Designing a minibinder against a DUF4242 domain-containing protein

The target is a DUF4242 domain-containing protein from Pseudomonadota.

Target sequence: MKRFVIERNLPGVQNLAPGELREAAAKSNASIAKLGGKVTWEHSYVVQDKTFCIYIADSAESVMKHAQDSGFPANKVTEVRTVIEPMTAV

Starting binder sequence: SDEEEDEELERMIREAEEQLEELEADGGDSDGKNFAIVLLRITIRALKRQRARRRRRRRRRRQ

The predicted pose of the binder on its target:
């Protein structure tokens, strides 16, 4: 299993209220459920006009298929090679 | 300022609608599958609701 970062340009996404974020998350969950467990959504960071979505998948192809089924080009799909964190120093 | 906030809100609506129009033109008959279109529609709805609220507040302040 590999981890991927997907960038999405979404003008004004930082202005979504909790109810709209809940709706967006529900639709994302529905999209991922169609992939039969090949892709897991960890979480997303919402910034100005953009999201960074973190996925776990068996391949880049599985993530590209999810991106295509989500209706945006996958030109900003980046594979995470490793994660470092404070505990990595231990 | 209120003026800068209104301008930014109008920019976000304009850009989101332009992006939505572009995606709909490219993907024509891919309805029900296009999550990017769904997210843009949710966002545009939220932004327009905010614009309506700000317009209502300005009318009350001028009275």
């Amino acid at each position: 299993m590999k981890r991927f970062v997907i960038e999405r340009n979404l003008p004004g996404v930082q202005n979504l209220a909790p109810g709209e974020l809940r709706e967006a998350a529900a639709k994302s969950n529905a999209s991922i459920a169609k992939l039969g467990g090949k892709v897991t959504w960890e979480h997303s960071y919402v910034v100005q006009d953009k999201t960074f979505c973190i996925y776990i998948a068996d391949s880049a192809e599985s993530v590209m298929k999810h991106a295509q089924d989500s209706g945006f080009p996958a030109n900003k799909v980046t594979e995470v090679r490793t994660v470092i964190e404070p505990m990595t120093a231990v | 300022s209120d003026e800068e906030e209104d301008e930014e809100l109008e920019r976000m609506i304009r850009e989101a609608e332009e992006q939505l129009e572009e995606l709909e033109a490219d993907g024509g008959d891919s309805d029900g599958k296009n999550f990017a279109i769904v997210l843009l529609r949710i966002t545009i709805r939220a932004l327009k609701r905010q614009r309506a609220r700000r317009r209502r507040r300005r009318r009350r302040r001028r009275q």

Every structure and binding outcome here is a computed prediction, untested by experiment.

1. Binder I42, on the second helix, rests against target E20, E23, A24 and K27. Is I42->L affinity-enhancing, affinity-reducing or neutral? Result: Affinity-reducing, by prediction, so the starting sequence remains the working design. The variant cannot be placed reliably on the target. Since leucine is similarly hydrophobic, isoleucine's shape probably matters.

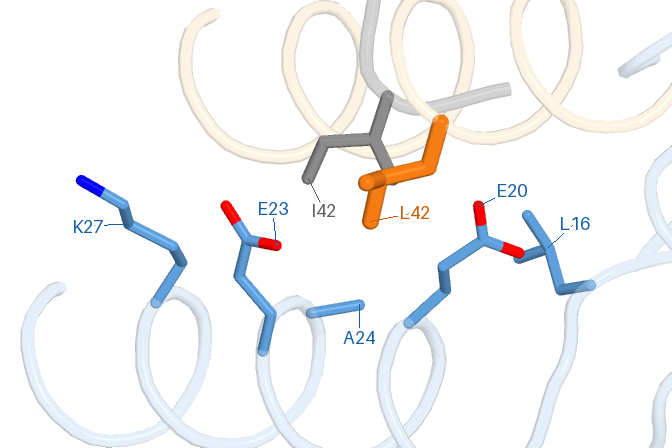
I42->L is shown with the old side chain in gray, the new one in orange, and target L16, E20, E23, A24 and K27 in blue. Only one of the repeated predictions is pictured each time, with dashes for its possible hydrogen bonds; some don't hold up in repeat predictions, and the text doesn't count them.

2. Binder L47, further along that helix, lies against target G12 and N15. Does the L47->F variant still hold on as well as before? Result: No, it is predicted to hold on far less well. Its placement is uncertain, but the surface beside the glycine may fit leucine too closely to accept an aromatic ring.

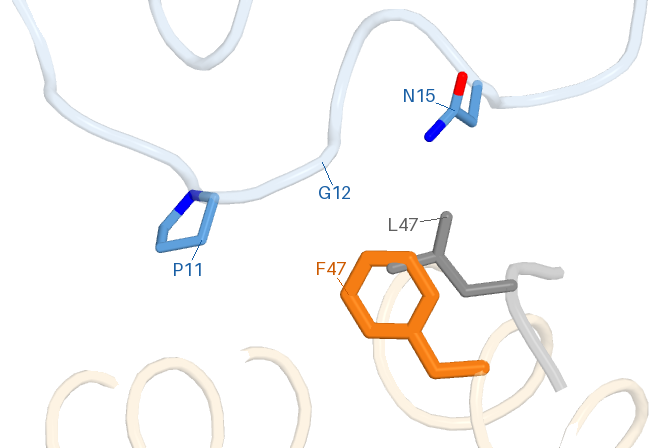
L47->F is shown with target P11, G12 and N15.

3. Binder L9, on the first helix, has no lasting target contact. On the second, K33 grazes target D69, S70 and G71, while binder Q50 lies against target N15 and hydrogen-bonds to its backbone and side chain. Does L9->K/K33->N/Q50->S hold the target more tightly? Result: Seemingly not; its predicted grip loosens. No dependable bound structure emerges. Serine may be too short to replace glutamine's bonds, though any of these mutations could be responsible.

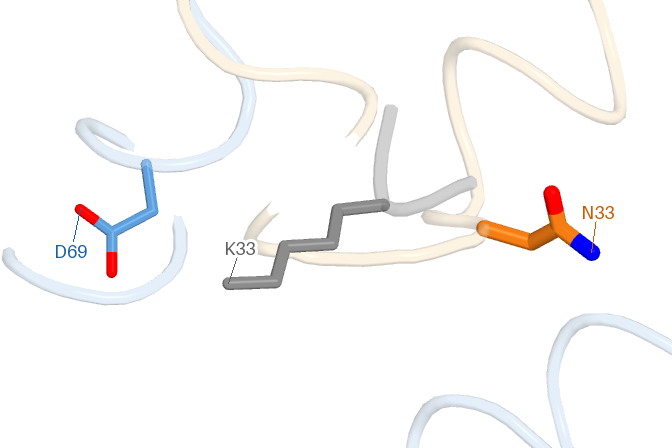
K33->N is shown with target D69.

4. Binder Q19, on the first helix, hydrogen-bonds to the backbone of target N9. On the second, K33 skims the target's D69 to G71 stretch, and binder R49 forms a salt bridge with target E20. If built, would Q19->D/K33->Q/R49->Y beat the working design at binding? Result: Probably not; it is expected to fall short. Its contacts are unclear, but losing the hydrogen bond or the charge pair could explain this.

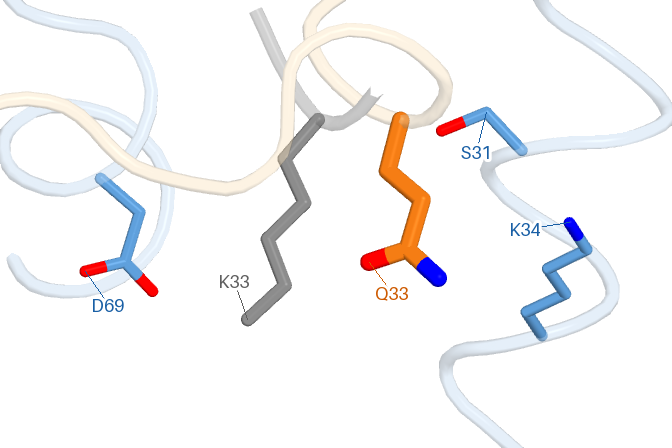
K33->Q is shown with target S31, K34 and D69.

5. Binder A36, on the second helix, shares a backbone-to-backbone hydrogen bond with target S70. Does A36->Y enhance affinity, reduce it or leave it unchanged? Result: It enhances predicted affinity and joins the working design. The tyrosine keeps that bond, hydrogen-bonds to the backbone of target N9, and settles against target N9, L10 and G71. It likely fills space that alanine leaves empty, with a ring for packing and a hydroxyl for polar contact.

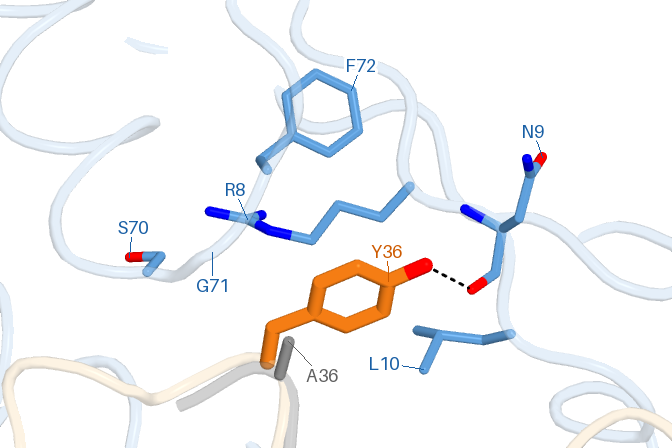
A36->Y is shown with target R8, N9, L10, S70, G71 and F72.

6. Binder L47 covers target G12 and N15. With L47->E, does the binder hold on as well as before? Result: No, its modelled hold is much weaker. There is no trustworthy placement to inspect, but glutamate plausibly replaces a snug nonpolar contact with a charge that is costly to bury.

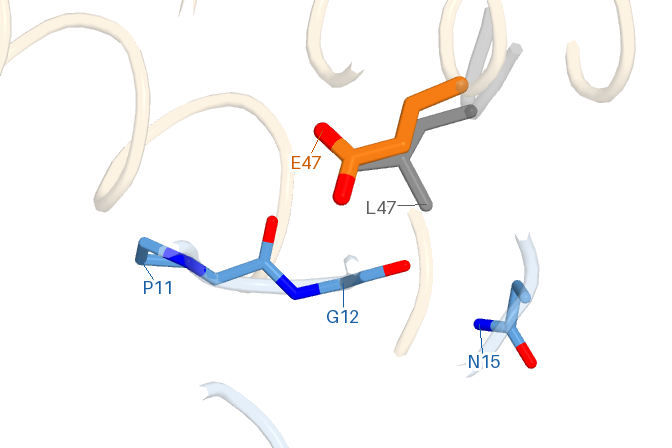
L47->E is shown with target P11, G12 and N15.

7. Binder M12, on the first helix, touches target P11 and G12. On the second, F35 lies across target K27, S28 and S31, and binder L40 meets target L10. Does M12->F/F35->M/L40->F grip more tightly? Result: Seemingly not; the computed grip loosens greatly. The bound arrangement is unresolved. All these side chains stay hydrophobic, which suggests a problem of shape without identifying where.

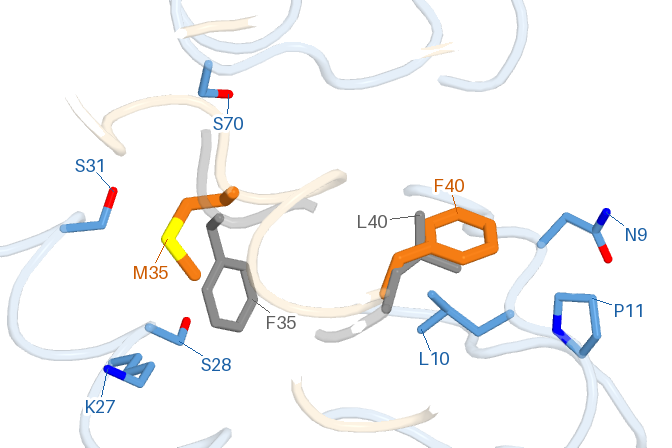
F35->M/L40->F is shown with target N9, L10, P11, K27, S28, S31 and S70.

8. Binder D31, early in the second helix, makes no persistent target contact. Assuming D31->A were built, would it outbind the working design? Result: Probably not; it falls short in the prediction. Alanine makes no persistent contact either, and binder F35 gains one with target A24. The contacts do not explain the decline.

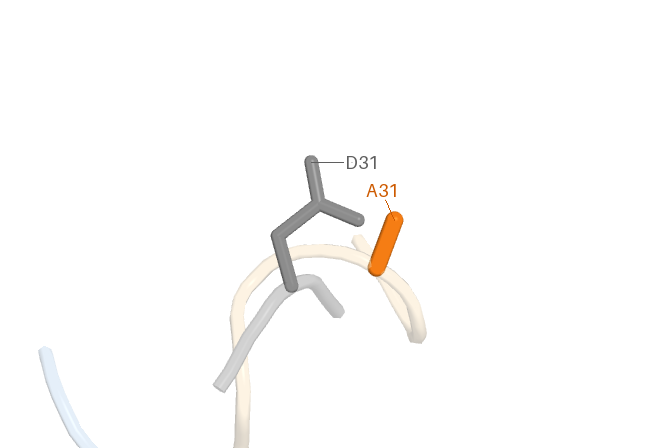
D31->A is shown, with no target residue near enough to draw.

9. Binder E8, on the first helix, hydrogen-bonds to target Q48 and sits near the like charge of target D49. Is E8->L affinity-enhancing, affinity-reducing or neutral? Result: Strongly affinity-reducing, as computed. The variant finds no convincing position. The hydrogen bond may be worth more than any relief from charge repulsion.

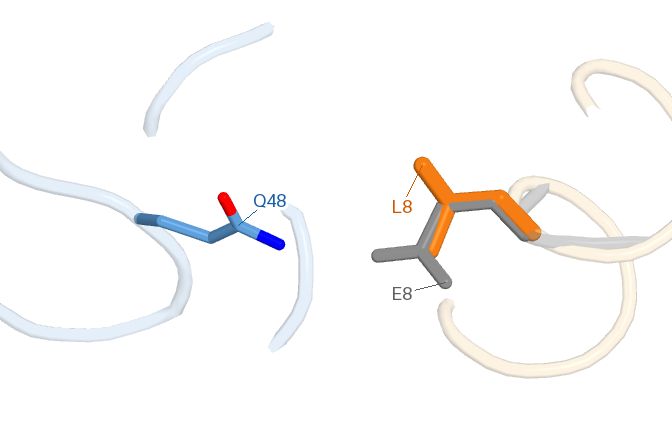
E8->L is overlaid on the earlier design's pose, with target Q48.

10. Binder E15, on the first helix, leans on target P11. Does E15->I still hold the target as well? Result: No, its expected hold is far poorer. A hydrophobic side chain might seem a good partner for proline, and without a reliable complex the loss goes unexplained.

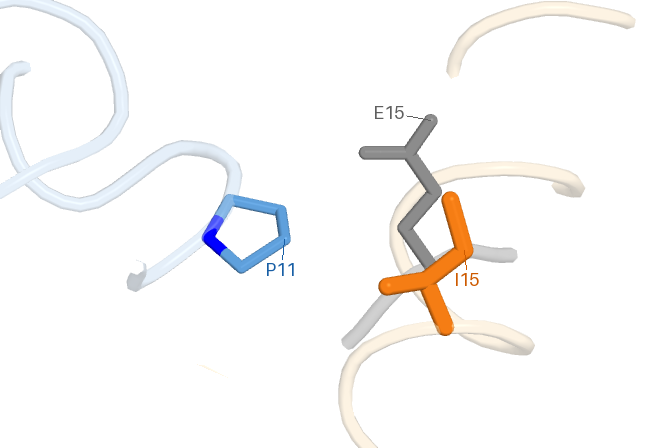
E15->I is shown with target P11.

11. Binder E8 bonds to target Q48, and binder F35 covers target K27, S28 and S31. Binder R45, on the second helix, forms a salt bridge with target E23. Does E8->V/F35->T/R45->Y hold on more tightly? Result: Seemingly not; its predicted grip slackens sharply. Where it sits is uncertain. A hydrogen-bond partner, a broad ring and a positive charge disappear together, and each loss could contribute.

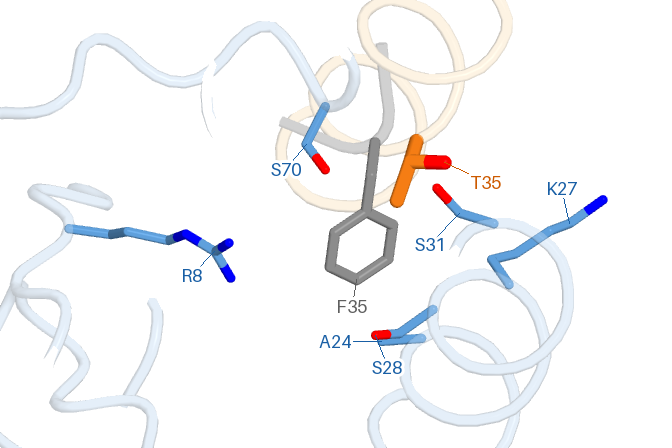
F35->T is shown with target R8, A24, K27, S28, S31 and S70.

12. Binder A16, on the first helix, touches target P11. On the second, K33 brushes target D69 and S70, and binder A46 meets target E20. Would A16->M/K33->N/A46->Y, once built, beat the working design? Result: Probably not; its computed binding falls far short. No clear docking emerges. Larger residues may crowd the alanine sites, though this round isolates neither.

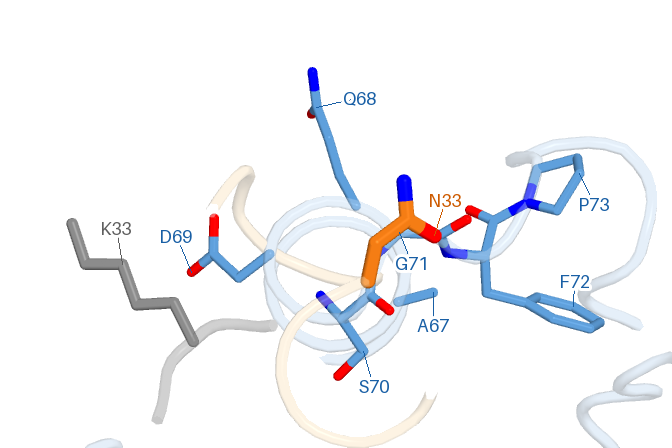
K33->N is overlaid on the earlier design's pose, with target A67, Q68, D69, S70, G71, F72 and P73.

13. Consider binder E8 again, bonded to target Q48 and near target D49. Does E8->A raise affinity, lower it or make no difference? Result: It greatly lowers predicted affinity, and the binding geometry is uncertain. Small alanine suffers as bulky leucine does, which points to the loss of glutamate's polar group as the likely cause.

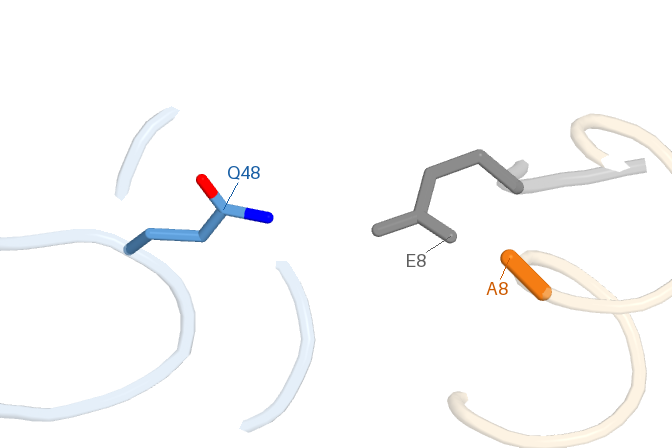
E8->A is shown with target Q48.

14. Binder A16 contacts target P11, binder F35 spans target K27, S28 and S31, and binder L47 meets target G12 and N15. Does A16->M/F35->H/L47->F hold on as well as before? Result: No, much less well in the model, with no dependable placement. L47->F is very damaging alone and may suffice here, so little can be concluded about its companions.

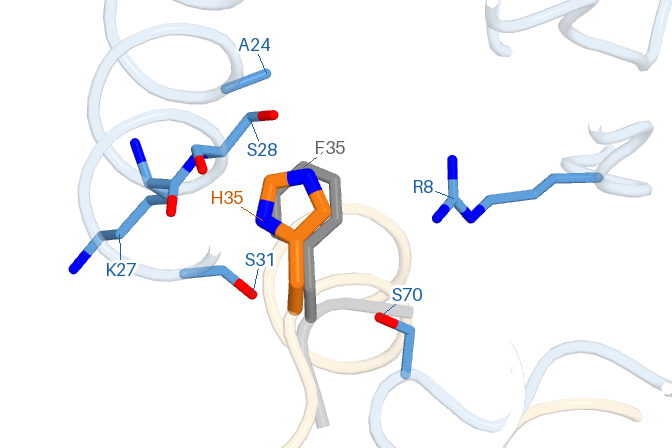
F35->H is overlaid on the earlier design's pose, with target R8, A24, K27, S28, S31 and S70.

15. Binder R11, on the first helix, forms a salt bridge with target D49. Does R11->H tighten the grip? Result: Seemingly not; the predicted grip is far looser. The new contacts cannot be established, but histidine, shorter and mostly uncharged, probably cannot sustain the bridge.

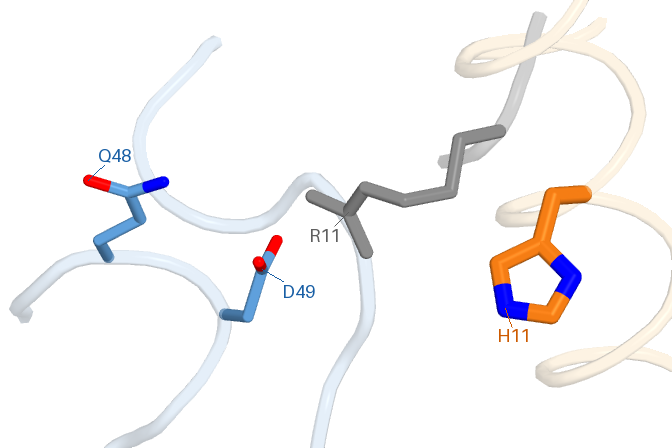
R11->H is shown with target Q48 and D49.

16. Binder L23, on the first helix, only just reaches target G71. If L23->E were built, would it beat the working design at binding? Result: Most likely yes, by prediction, and it is carried forward. The glutamate has no lasting target contact, while binder T43 gains one with target L16. A small adjustment of the helices might be involved, but the contacts offer no direct explanation.

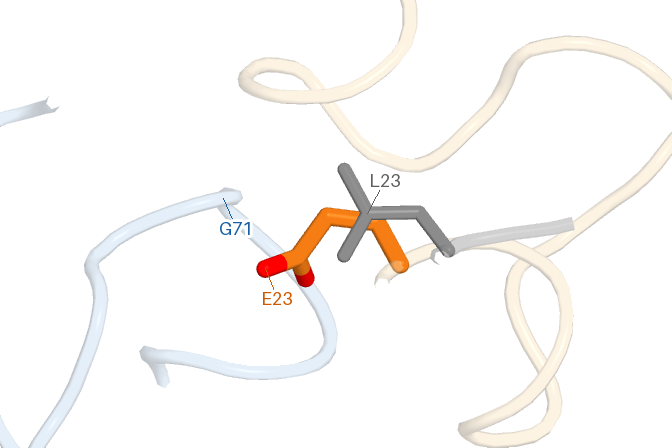
L23->E is shown with target G71.

17. The binder's new E23 has no regular partner on the target. On its second helix, N34 grazes target D69 and G71, and binder T43 touches target G12 and L16. Is E23->L/N34->E/T43->I affinity-enhancing, affinity-reducing or neutral? Result: Affinity-enhancing, as modelled. It becomes the working design, undoing the previous round's mutation. Binder L23 now meets target F72, binder E34 has no persistent contact, and binder I43 nestles among target L10, G12, V13 and L16. Elsewhere, binder D31 gains a salt bridge with target K34, binder I42 reaches target L16, and binder Q50 gains a hydrogen bond to the backbone of target N15. Packing is lost between binder A16 and target P11, and between binder Y36 and target N9. Isoleucine plausibly suits its hydrophobic patch better than polar threonine does, but the credit belongs to the combination.

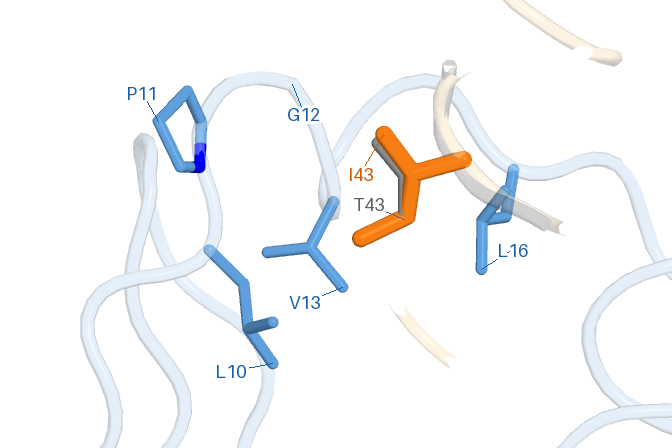
T43->I is shown with target L10, P11, G12, V13 and L16.

18. Binder V38, on the second helix, rests against target K27. Does V38->F still hold the target as well? Result: No, it is predicted to hold on far less well. The ring contacts target E23, A24 and K27, and the binder shifts. Binder F35 picks up target A24 and F72, and binder Y36 picks up target P73. However, binder E8, R11 and M12 lose their respective interactions with target Q48, D49 and G12. The added bulk probably levers the first helix away from its partners.

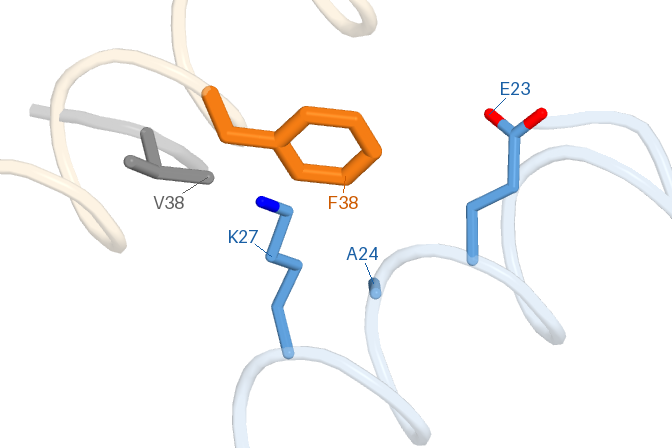
V38->F is shown with target E23, A24 and K27.

The best design overall comes from round 17 and differs from the start by N34->E/A36->Y/T43->I. Its predicted binding is far better than the starting binder's, and its interface is modelled with confidence.

Final sequence: SDEEEDEELERMIREAEEQLEELEADGGDSDGKEFYIVLLRIIIRALKRQRARRRRRRRRRRQ

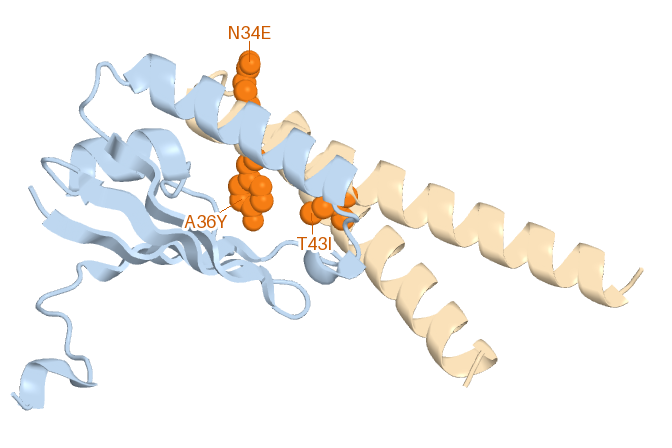
The whole final complex is shown with the target in pale blue, the binder in pale orange, and the side chains changed by N34->E/A36->Y/T43->I as orange spheres.

What, then, does this target want? The predictions favor a closely fitted hydrophobic face on the binder's second helix. Tyrosine at binder position 36 has the clearest support, covering target L10 and F72 while bonding to the backbone of target N9. Binder L39, L40 and I43 gather around target L10, although I43 is tested only in combination and L39 is never varied. Binder F35 supplies a ring against target K27, S28 and S31, and binder V38, I42 and L47 each outperform the replacements tried.

Around that face, the predictions favor matched polar partners, especially binder E8 for target Q48 and binder R11 for target D49. They also favor keeping binder E15 and D31. With less direct evidence, they support binder R45 and R49 opposite target E23 and E20, and binder Q50 beside target N15. The changes to avoid in the binder are phenylalanine at 38 or 47, a negative charge at 47, leucine at 42, histidine at 11, and nonpolar replacements at 8, 15 or 31.